# Substitutions in a minibinder against a Bacteroidales HTH LytTR-type domain-containing protein

Target sequence: MEEYLIISNANFLLRVASEQIAYVCSEGSYCTLRLTNGDEYTFSFNLVVFEKKIVEQLAKTAHFFARVGRNYIINSQHIFSINLNTSELVLYNERFTEKFTLHVSKEPLKQLKAILDNAIK

Starting binder: MSESEEEKIIELLVKKAVELVKEEGYSEDEAIEIVKKEVKKLPRRSRLKAYLKIYNALQKVEEEQ

Co-folded model of the target and the binder:
Amino acid sequence: MEEYLIISNANFLLRVASEQIAYVCSEGSYCTLRLTNGDEYTFSFNLVVFEKKIVEQLAKTAHFFARVGRNYIINSQHIFSINLNTSELVLYNERFTEKFTLHVSKEPLKQLKAILDNAIK
Amino acid sequence: MSESEEEKIIELLVKKAVELVKEEGYSEDEAIEIVKKEVKKLPRRSRLKAYLKIYNALQKVEEEQ
């Protein structure tokens, strides 16, 4: 049930549960992981490498991690709202210390909303 | 239907959606509508997973172009 992502090197280990991950954003050759509690961790590898770690280590939950444009991987389990008019994606629930509002490309956001609408009950 | 059988069906639907866009010229919206009929044949508990996998695969196709 509980899956953990582990990122480690000679001097550092991070172990986070899949549901603790809010999103990952690209900063060129670097990416930043943001957790639901607001903590941030920056890695010297890019978003593609981060995505591979998700797929390799989180076999049961990887599908929840959705690419939105070129710059974001978001945990769709935490989507609170999508507003296409403002191009805003809000992540929030009881695990979060505060709402995270992401400004993302409208086209992938529209597709993500459509997919979620199709999956509802 | 077993989880292994569901995963095989989901993978086939992902490949079909990608094929519709890359080889047959459908838009992502059109491809999703075409495969939606088959996604609905899956147990309800597996449908969100199927749609998310299709979405993620189509986003990668868009990035390659």
């Amino acid at each position: 049930m509980e899956e953990y992502l582990i990122i480690s090197n000679a001097n550092f280990l991070l172990r986070v549960a899949s549901e603790q991950i809010a999103y990952v954003c690209s900063e060129g050759s670097y990416c930043t992981l943001r957790l639901t509690n607001g903590d941030e961790y920056t890695f010297s590898f890019n978003l593609v490498v981060f995505e591979k770690k998700i797929v390799e280590q989180l076999a049961k939950t990887a599908h929840f991690f959705a690419r939105v444009g070129r710059n974001y991987i978001i945990n769709s389990q935490h989507i609170f709202s999508i507003n296409l008019n403002t191009s805003e994606l809000v992540l929030y629930n009881e695990r979060f210390t505060e709402k995270f509002t992401l400004h993302v490309s409208k086209e992938p956001l529209k597709q993500l909303k459509a997919i979620l609408d199709n999956a509802i009950k | 239907m077993s989880e292994s059988e569901e995963e095989k069906i989901i993978e086939l639907l992902v490949k079909k959606a990608v094929e519709l866009v890359k080889e047959e010229g459908y838009s992502e919206d059109e491809a999703i509508e075409i495969v939606k009929k088959e996604v609905k044949k899956l147990p309800r508990r597996s449908r969100l997973k199927a749609y998310l996998k299709i979405y993620n695969a189509l986003q990668k196709v868009e990035e390659e172009q």

Every structure and every effect on binding described here comes from computational modelling and scoring, not from experiment.

## 1. Y55M and Q59F

On binder helix 3, Y55 packs against target A66, R67, Q111, L112 and I115 and hydrogen-bonds to the backbone of R67 and P108. Binder Q59 grazes target R67, P108 and Q111. The mutant is inferior by the score to its parent, the best design so far, which is kept until a mutant surpasses it.

M55 loses the R67 contact and both hydrogen bonds, while F59 rests on target R67 and G69. Methionine may fill the site less well than a ring, though either substitution could be responsible.

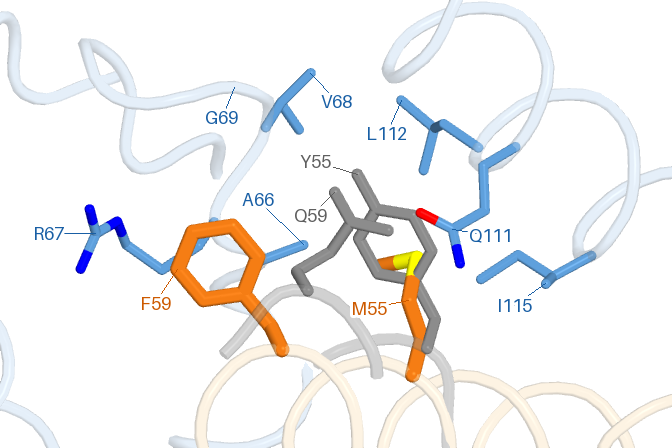
Y55M and Q59F near target A66, R67, G69 and I115, with old side chains gray, new ones orange and target residues blue. These views use one predicted model apiece and draw its polar contacts as dashes; the text follows the consensus of the predictions, so the two can differ.

## 2. Y55F and Q59M

The binder's Y55 gives up the hydroxyl that reaches the target backbone, and the lightly engaged Q59 becomes methionine. Together they are predicted to impair binding.

F55 keeps target A66, Q111, L112 and I115 but has no hydrogen bonds, and M59 lies against target R67. Both substitutions remove polar groups, so the cost cannot be assigned to the hydroxyl alone.

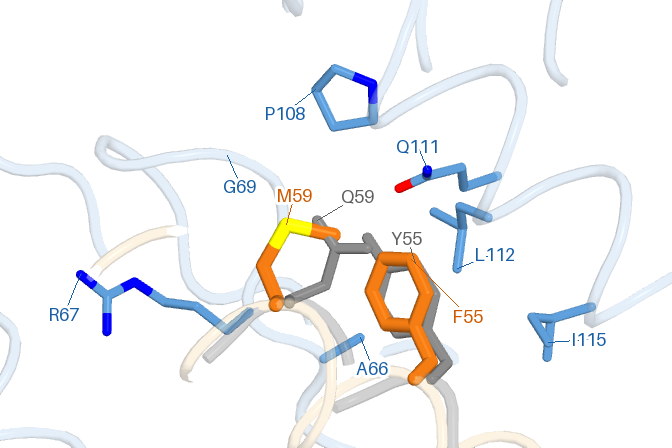
Y55F and Q59M beside target R67, P108 and Q111.

## 3. D29E and L52A

D29, on binder helix 2, only brushes target Q111, whereas L52, on helix 3, sits against target H63 and F64. This mutant is far inferior by the score.

The model finds no reliable placement for it. Shortening a hydrophobic contact seems a likelier cause than lengthening a peripheral acid, but the two are not separated.

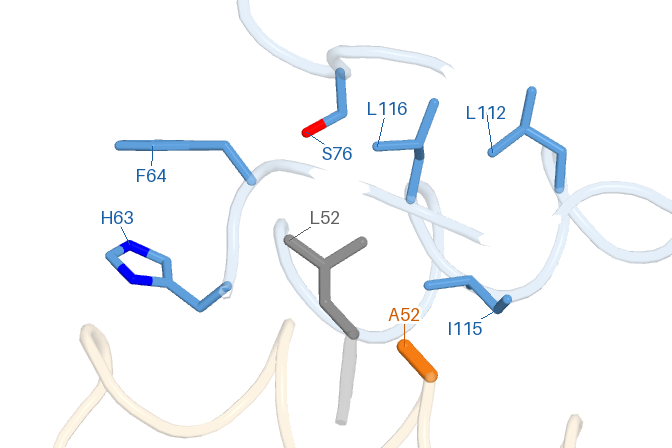
L52A facing target H63, F64 and I115.

## 4. Y51V

Y51, on binder helix 3, lies across target I115, N118 and A119. Valine here is predicted to impair binding severely.

The complex is too uncertain for contacts to be read. Perhaps valine's branched side chain neither reproduces the ring's fit nor allows another close fit against the target helix.

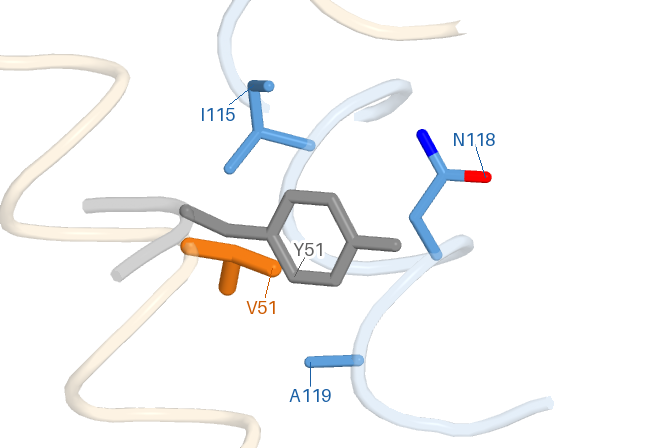
Y51V opposite target I115, N118 and A119.

## 5. L52P and N56L

Binder L52 contacts target H63 and F64, and N56, a helical turn along, hydrogen-bonds to the backbone of target F65 and R67. By the score, the mutant is greatly inferior.

No dependable binding arrangement emerges. Proline tends to disrupt helices and leucine's side chain cannot form hydrogen bonds, so both may contribute.

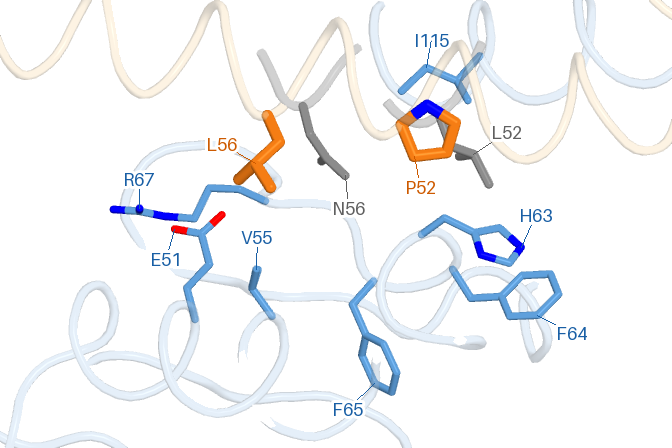
L52P and N56L near target H63, F64, F65 and R67.

## 6. R44L and Y51Q

R44, early in binder helix 3, hydrogen-bonds to the backbone of target I120 and K121, while Y51 covers target I115, N118 and A119. The pair is predicted to impair binding sharply.

The binder's position becomes uncertain. Leucine cannot replace arginine's hydrogen bonds, and polar glutamine may suit the partly hydrophobic patch poorly.

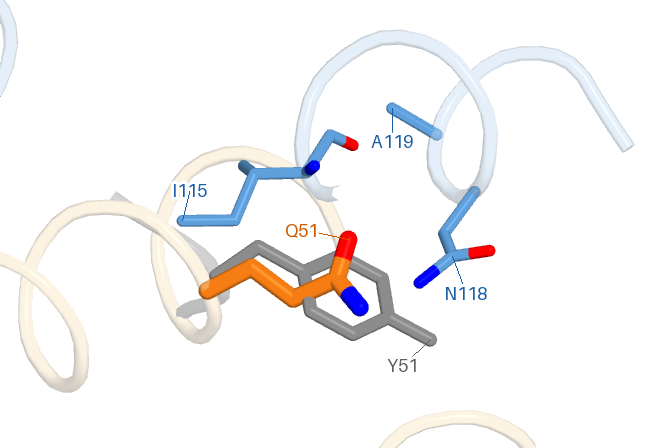
Y51Q beside target I115, N118 and A119.

## 7. Y51L

Leucine replaces the binder tyrosine that rests on target I115, N118 and A119. The result is inferior by the score.

L51 touches the same residues, so the contacts alone do not explain the loss. A branched side chain may simply fit them differently from a flat ring.

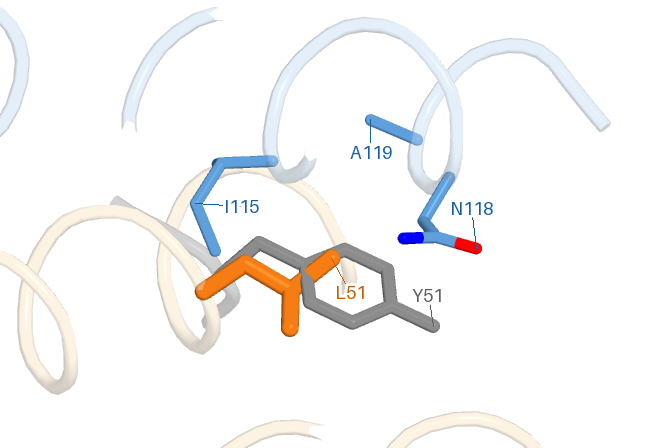
Y51L against target I115, N118 and A119.

## 8. Y51F and Y55M

Two binder tyrosines change: Y51, over target I115, N118 and A119, and Y55, which bridges target A66 and R67 to the helix carrying L112. Binding is predicted to be heavily impaired.

F51 keeps its partners, but M55 retains only target Q111, L112 and I115. Binder I32 also loses target I115, and L52 loses target H63. The lost bridge is a plausible cause, although F51 may share the blame.

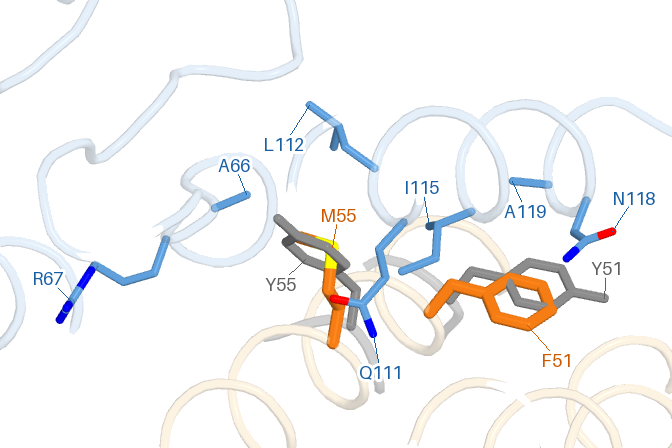
Y55M and Y51F near target A66, R67, I115 and A119.

## 9. R44Q and Y55G

Binder R44 bonds to the backbone at the target's C-terminus, and Y55 sits between target R67 and L112. This mutant is far inferior to the parent by the score.

It cannot be placed with confidence. Glycine probably leaves the ring's site empty, while the contribution of Q44 is unknown.

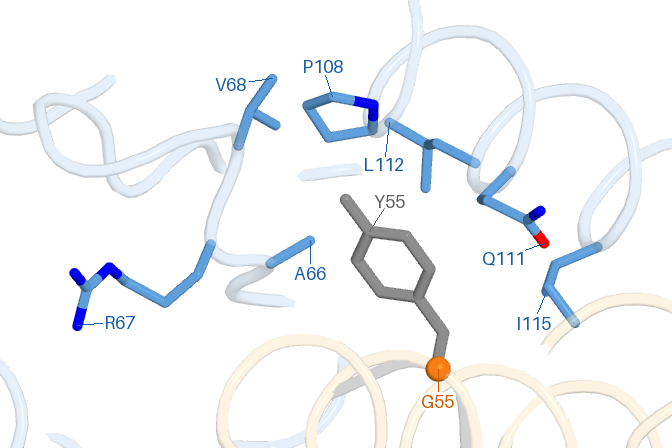
Y55G, laid onto the parent's pose, near target A66, R67, L112 and I115.

## 10. E63L

Near the end of helix 3, binder E63 forms a salt bridge with target R67. Leucine is predicted to improve binding, and this mutant becomes the parent.

L63 packs against target R67 and R70, while binder R44 loses its hydrogen bond to target I120. Arginine has a hydrocarbon stem as well as a charge, and covering such stems may be worth more than a salt bridge competing with water.

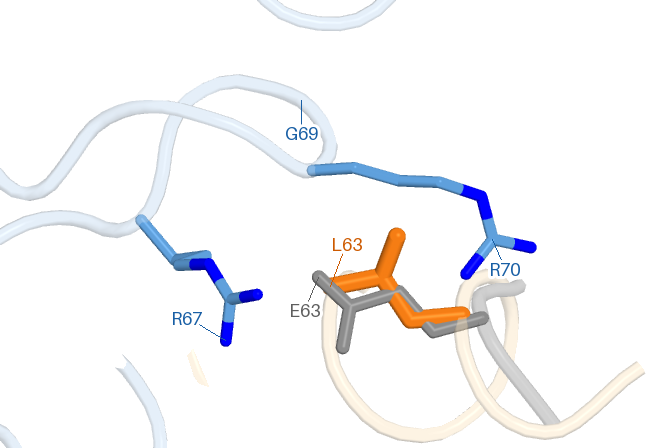
E63L beside target R67, G69 and R70.

## 11. R44K and Y55F

In the new parent, R44 only skims target I120 and K121, and Y55 still bonds to the backbone of target R67 and P108. The mutant is comparable by the score and is not kept.

K44 remains marginal. F55 loses the hydrogen bonds and trades target R67 for V68, while binder N56 and Q59 gain hydrogen bonds to target E51 and the G69 backbone, respectively. Binder N56 and L63 each give up a contact. The hydroxyl appears dispensable here, perhaps because neighbours compensate.

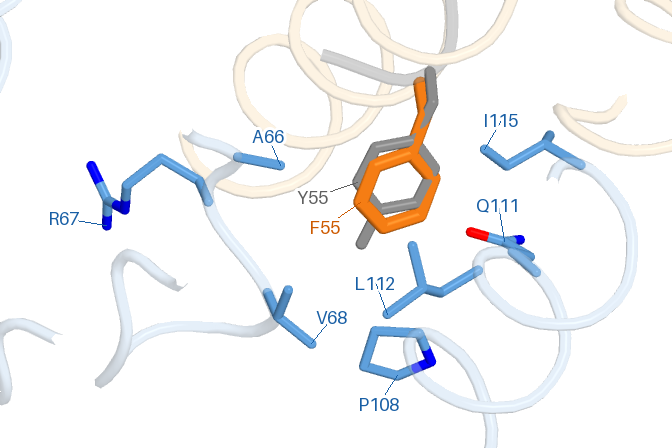
Y55F among target A66, V68, L112 and I115.

## 12. E62L

E62, late in binder helix 3, has only glancing contact with target Q111. Predicted binding is essentially unchanged, and the parent stays.

L62 is no more engaged than the glutamate. Added hydrophobicity presumably gains little where it hardly reaches the target.

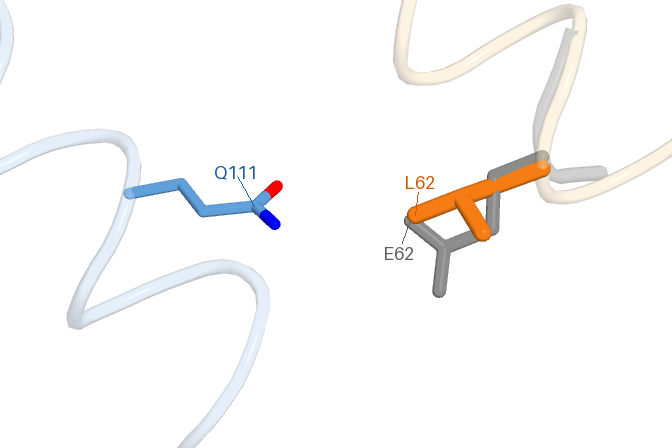
E62L near target Q111.

## 13. E28D and L52P

E28, on binder helix 2, touches and hydrogen-bonds to target Q111, while L52 now contacts target H63, F64 and I115. The substitutions are predicted to impair binding greatly.

No trustworthy complex results, as with every mutant that replaces L52. That pattern suggests the leucine matters, although a second substitution accompanies it each time.

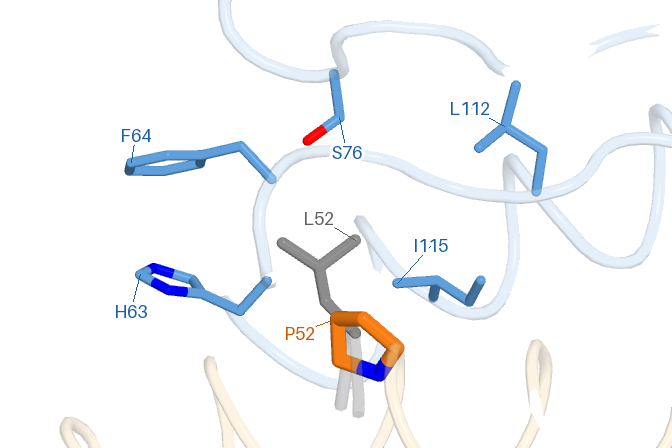
L52P facing target H63, F64 and I115.

## 14. D29M and K49E

Binder D29 scarcely reaches target K110 and Q111, and K49, on helix 3, leans on target H63. The mutant is superior by the score, and both substitutions carry forward.

M29 lies along target K110, Q111 and A114, while E49 keeps the H63 contact. Binder R44 regains its bond to target I120, and E28 loses its bond to target Q111. The likeliest gain is methionine's flexible nonpolar chain covering more of the target helix.

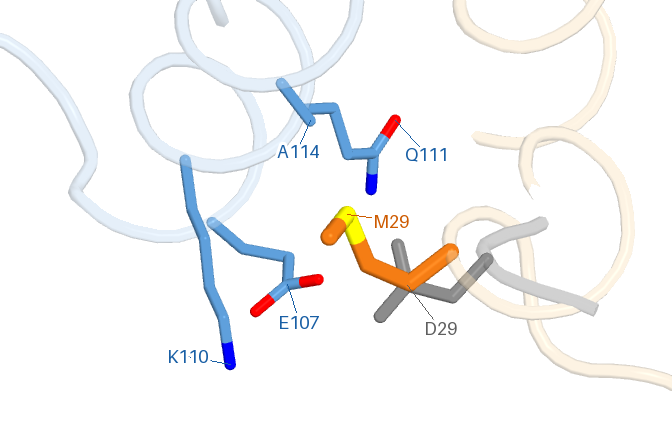
D29M alongside target K110, Q111 and A114.

## 15. M29S

Serine replaces the binder methionine that spans target K110, Q111 and A114. This is predicted to impair binding.

S29 hydrogen-bonds to target Q111 but loses the packing. With only one position changed, the comparison suggests that nonpolar coverage here outweighs a small polar contact.

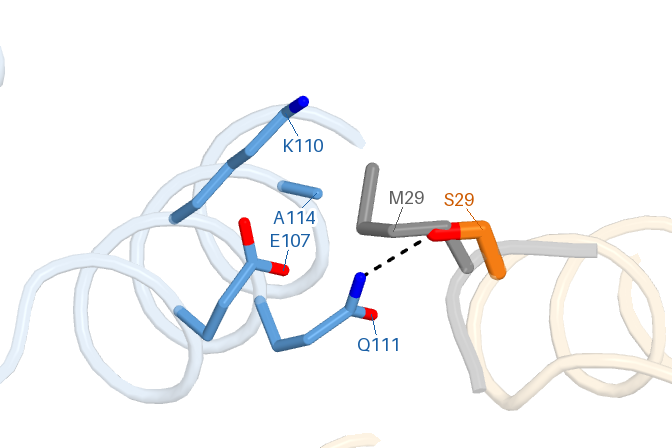
M29S near target K110, Q111 and A114.

## 16. E19R and E49K

E19, on binder helix 1, has no persistent target contact, and E49, against target H63, reverts to lysine. The score is about level with that of the parent, which is retained.

R19 stays off the interface and K49 still touches target H63. Charge at binder position 49 seems unimportant, which supports M29 as the source of the earlier gain.

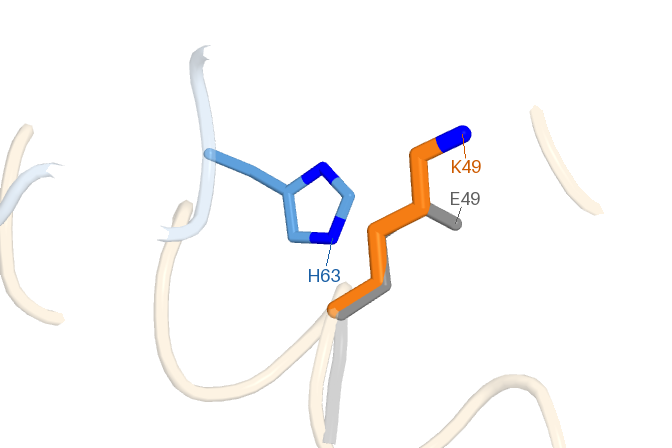
E49K next to target H63.

## 17. R44W and Y51F

Binder R44 hydrogen-bonds to the target I120 backbone, and Y51 contacts target I115, N118 and A119. By the score, this mutant is inferior.

W44 makes no lasting contact, while F51 keeps the tyrosine's partners. The loss could reflect the missing backbone bond, the missing hydroxyl or both.

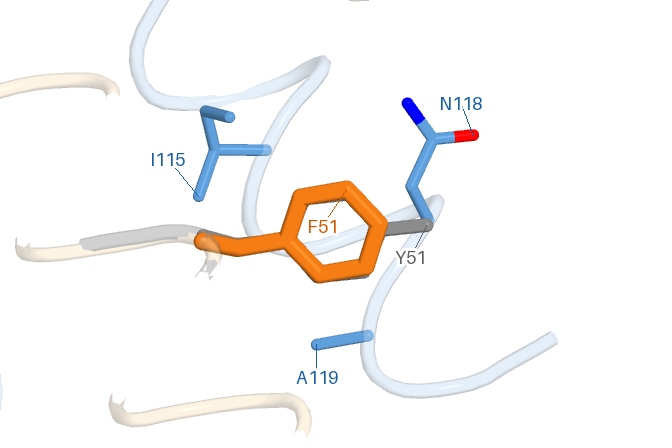
Y51F over target I115, N118 and A119.

## 18. R44K and Y51G

The same binder residues change: R44, bonded to target I120, and Y51, lying over target I115, N118 and A119. The combination is predicted to improve binding and becomes the parent.

K44 and G51 hardly touch the target, but binder helix 2 gains contacts. I32 meets target Q111, K36 makes a backbone hydrogen bond with target N118, and K40 packs against N118 too. Binder E28, L52 and Y55 lose contacts with target Q111, I115 and P108, respectively.

Removing the side chain at 51 may let helix 2 settle closer, which valine, leucine, glutamine and phenylalanine would obstruct. Neither substitution is tested alone, however.

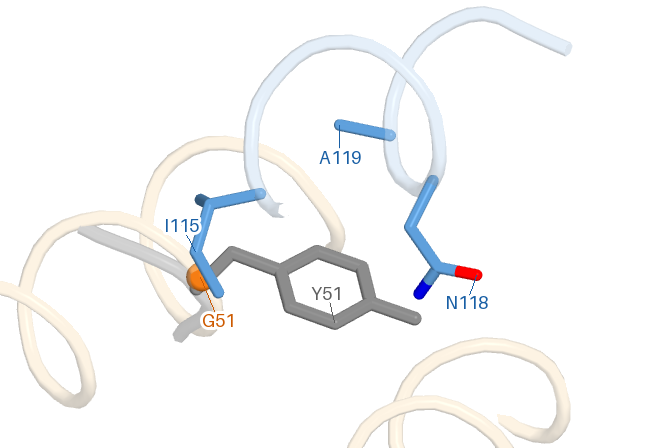
Y51G opposite target I115, N118 and A119.

## 19. E28R and L48S

Binder E28 now just grazes target Q111, and L48, on helix 3, rests on target A119. The mutant is far inferior by the score.

R28 packs against target Q111, but S48 nearly loses A119. The hydrogen bonds from binder K36 and K40 to target N118 and K121 also disappear. L48 may brace this end of the interface, though an effect of R28 cannot be excluded.

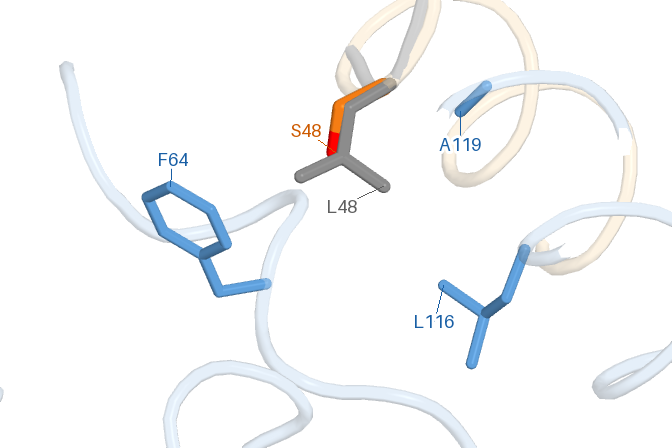
L48S near target F64, L116 and A119.

## The resulting design and what the target favors

The best design is mutant 18, which carries D29M, R44K, K49E, Y51G and E63L. It is far superior to the start by the score, and its interface is confidently modelled.

Final binder: MSESEEEKIIELLVKKAVELVKEEGYSEMEAIEIVKKEVKKLPKRSRLEAGLKIYNALQKVELEQ

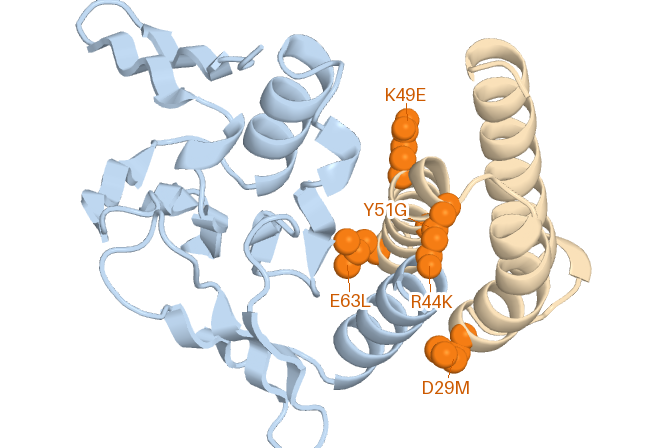
The final complex, with the target pale blue, the binder pale orange and side chains that differ from the start as orange spheres.

The predictions favor a binder whose helix 3 presents leucine at 48 to target A119, leucine at 52 to target H63 and F64, and an aromatic ring at 55 between target A66 and L112. Polar contacts flank this core, with binder N56 bonding to the backbone of target H63 and F65, and K36 and K40 engaging target N118 and K121. Support for these positions comes from modelled contacts and paired substitutions, so their individual roles are inferred.

At the edges, the predictions favor nonpolar side chains that reach the target: methionine at 29 against target Q111 and A114, and leucine at 63 against target R67 and R70. Binder position 51 does best as glycine, alongside K44, while positions 19, 49 and 62 appear tolerant. The predictions argue against proline within helix 3, small residues at 29, 48, 52 or 55, methionine at 55, and medium-sized replacements at 51.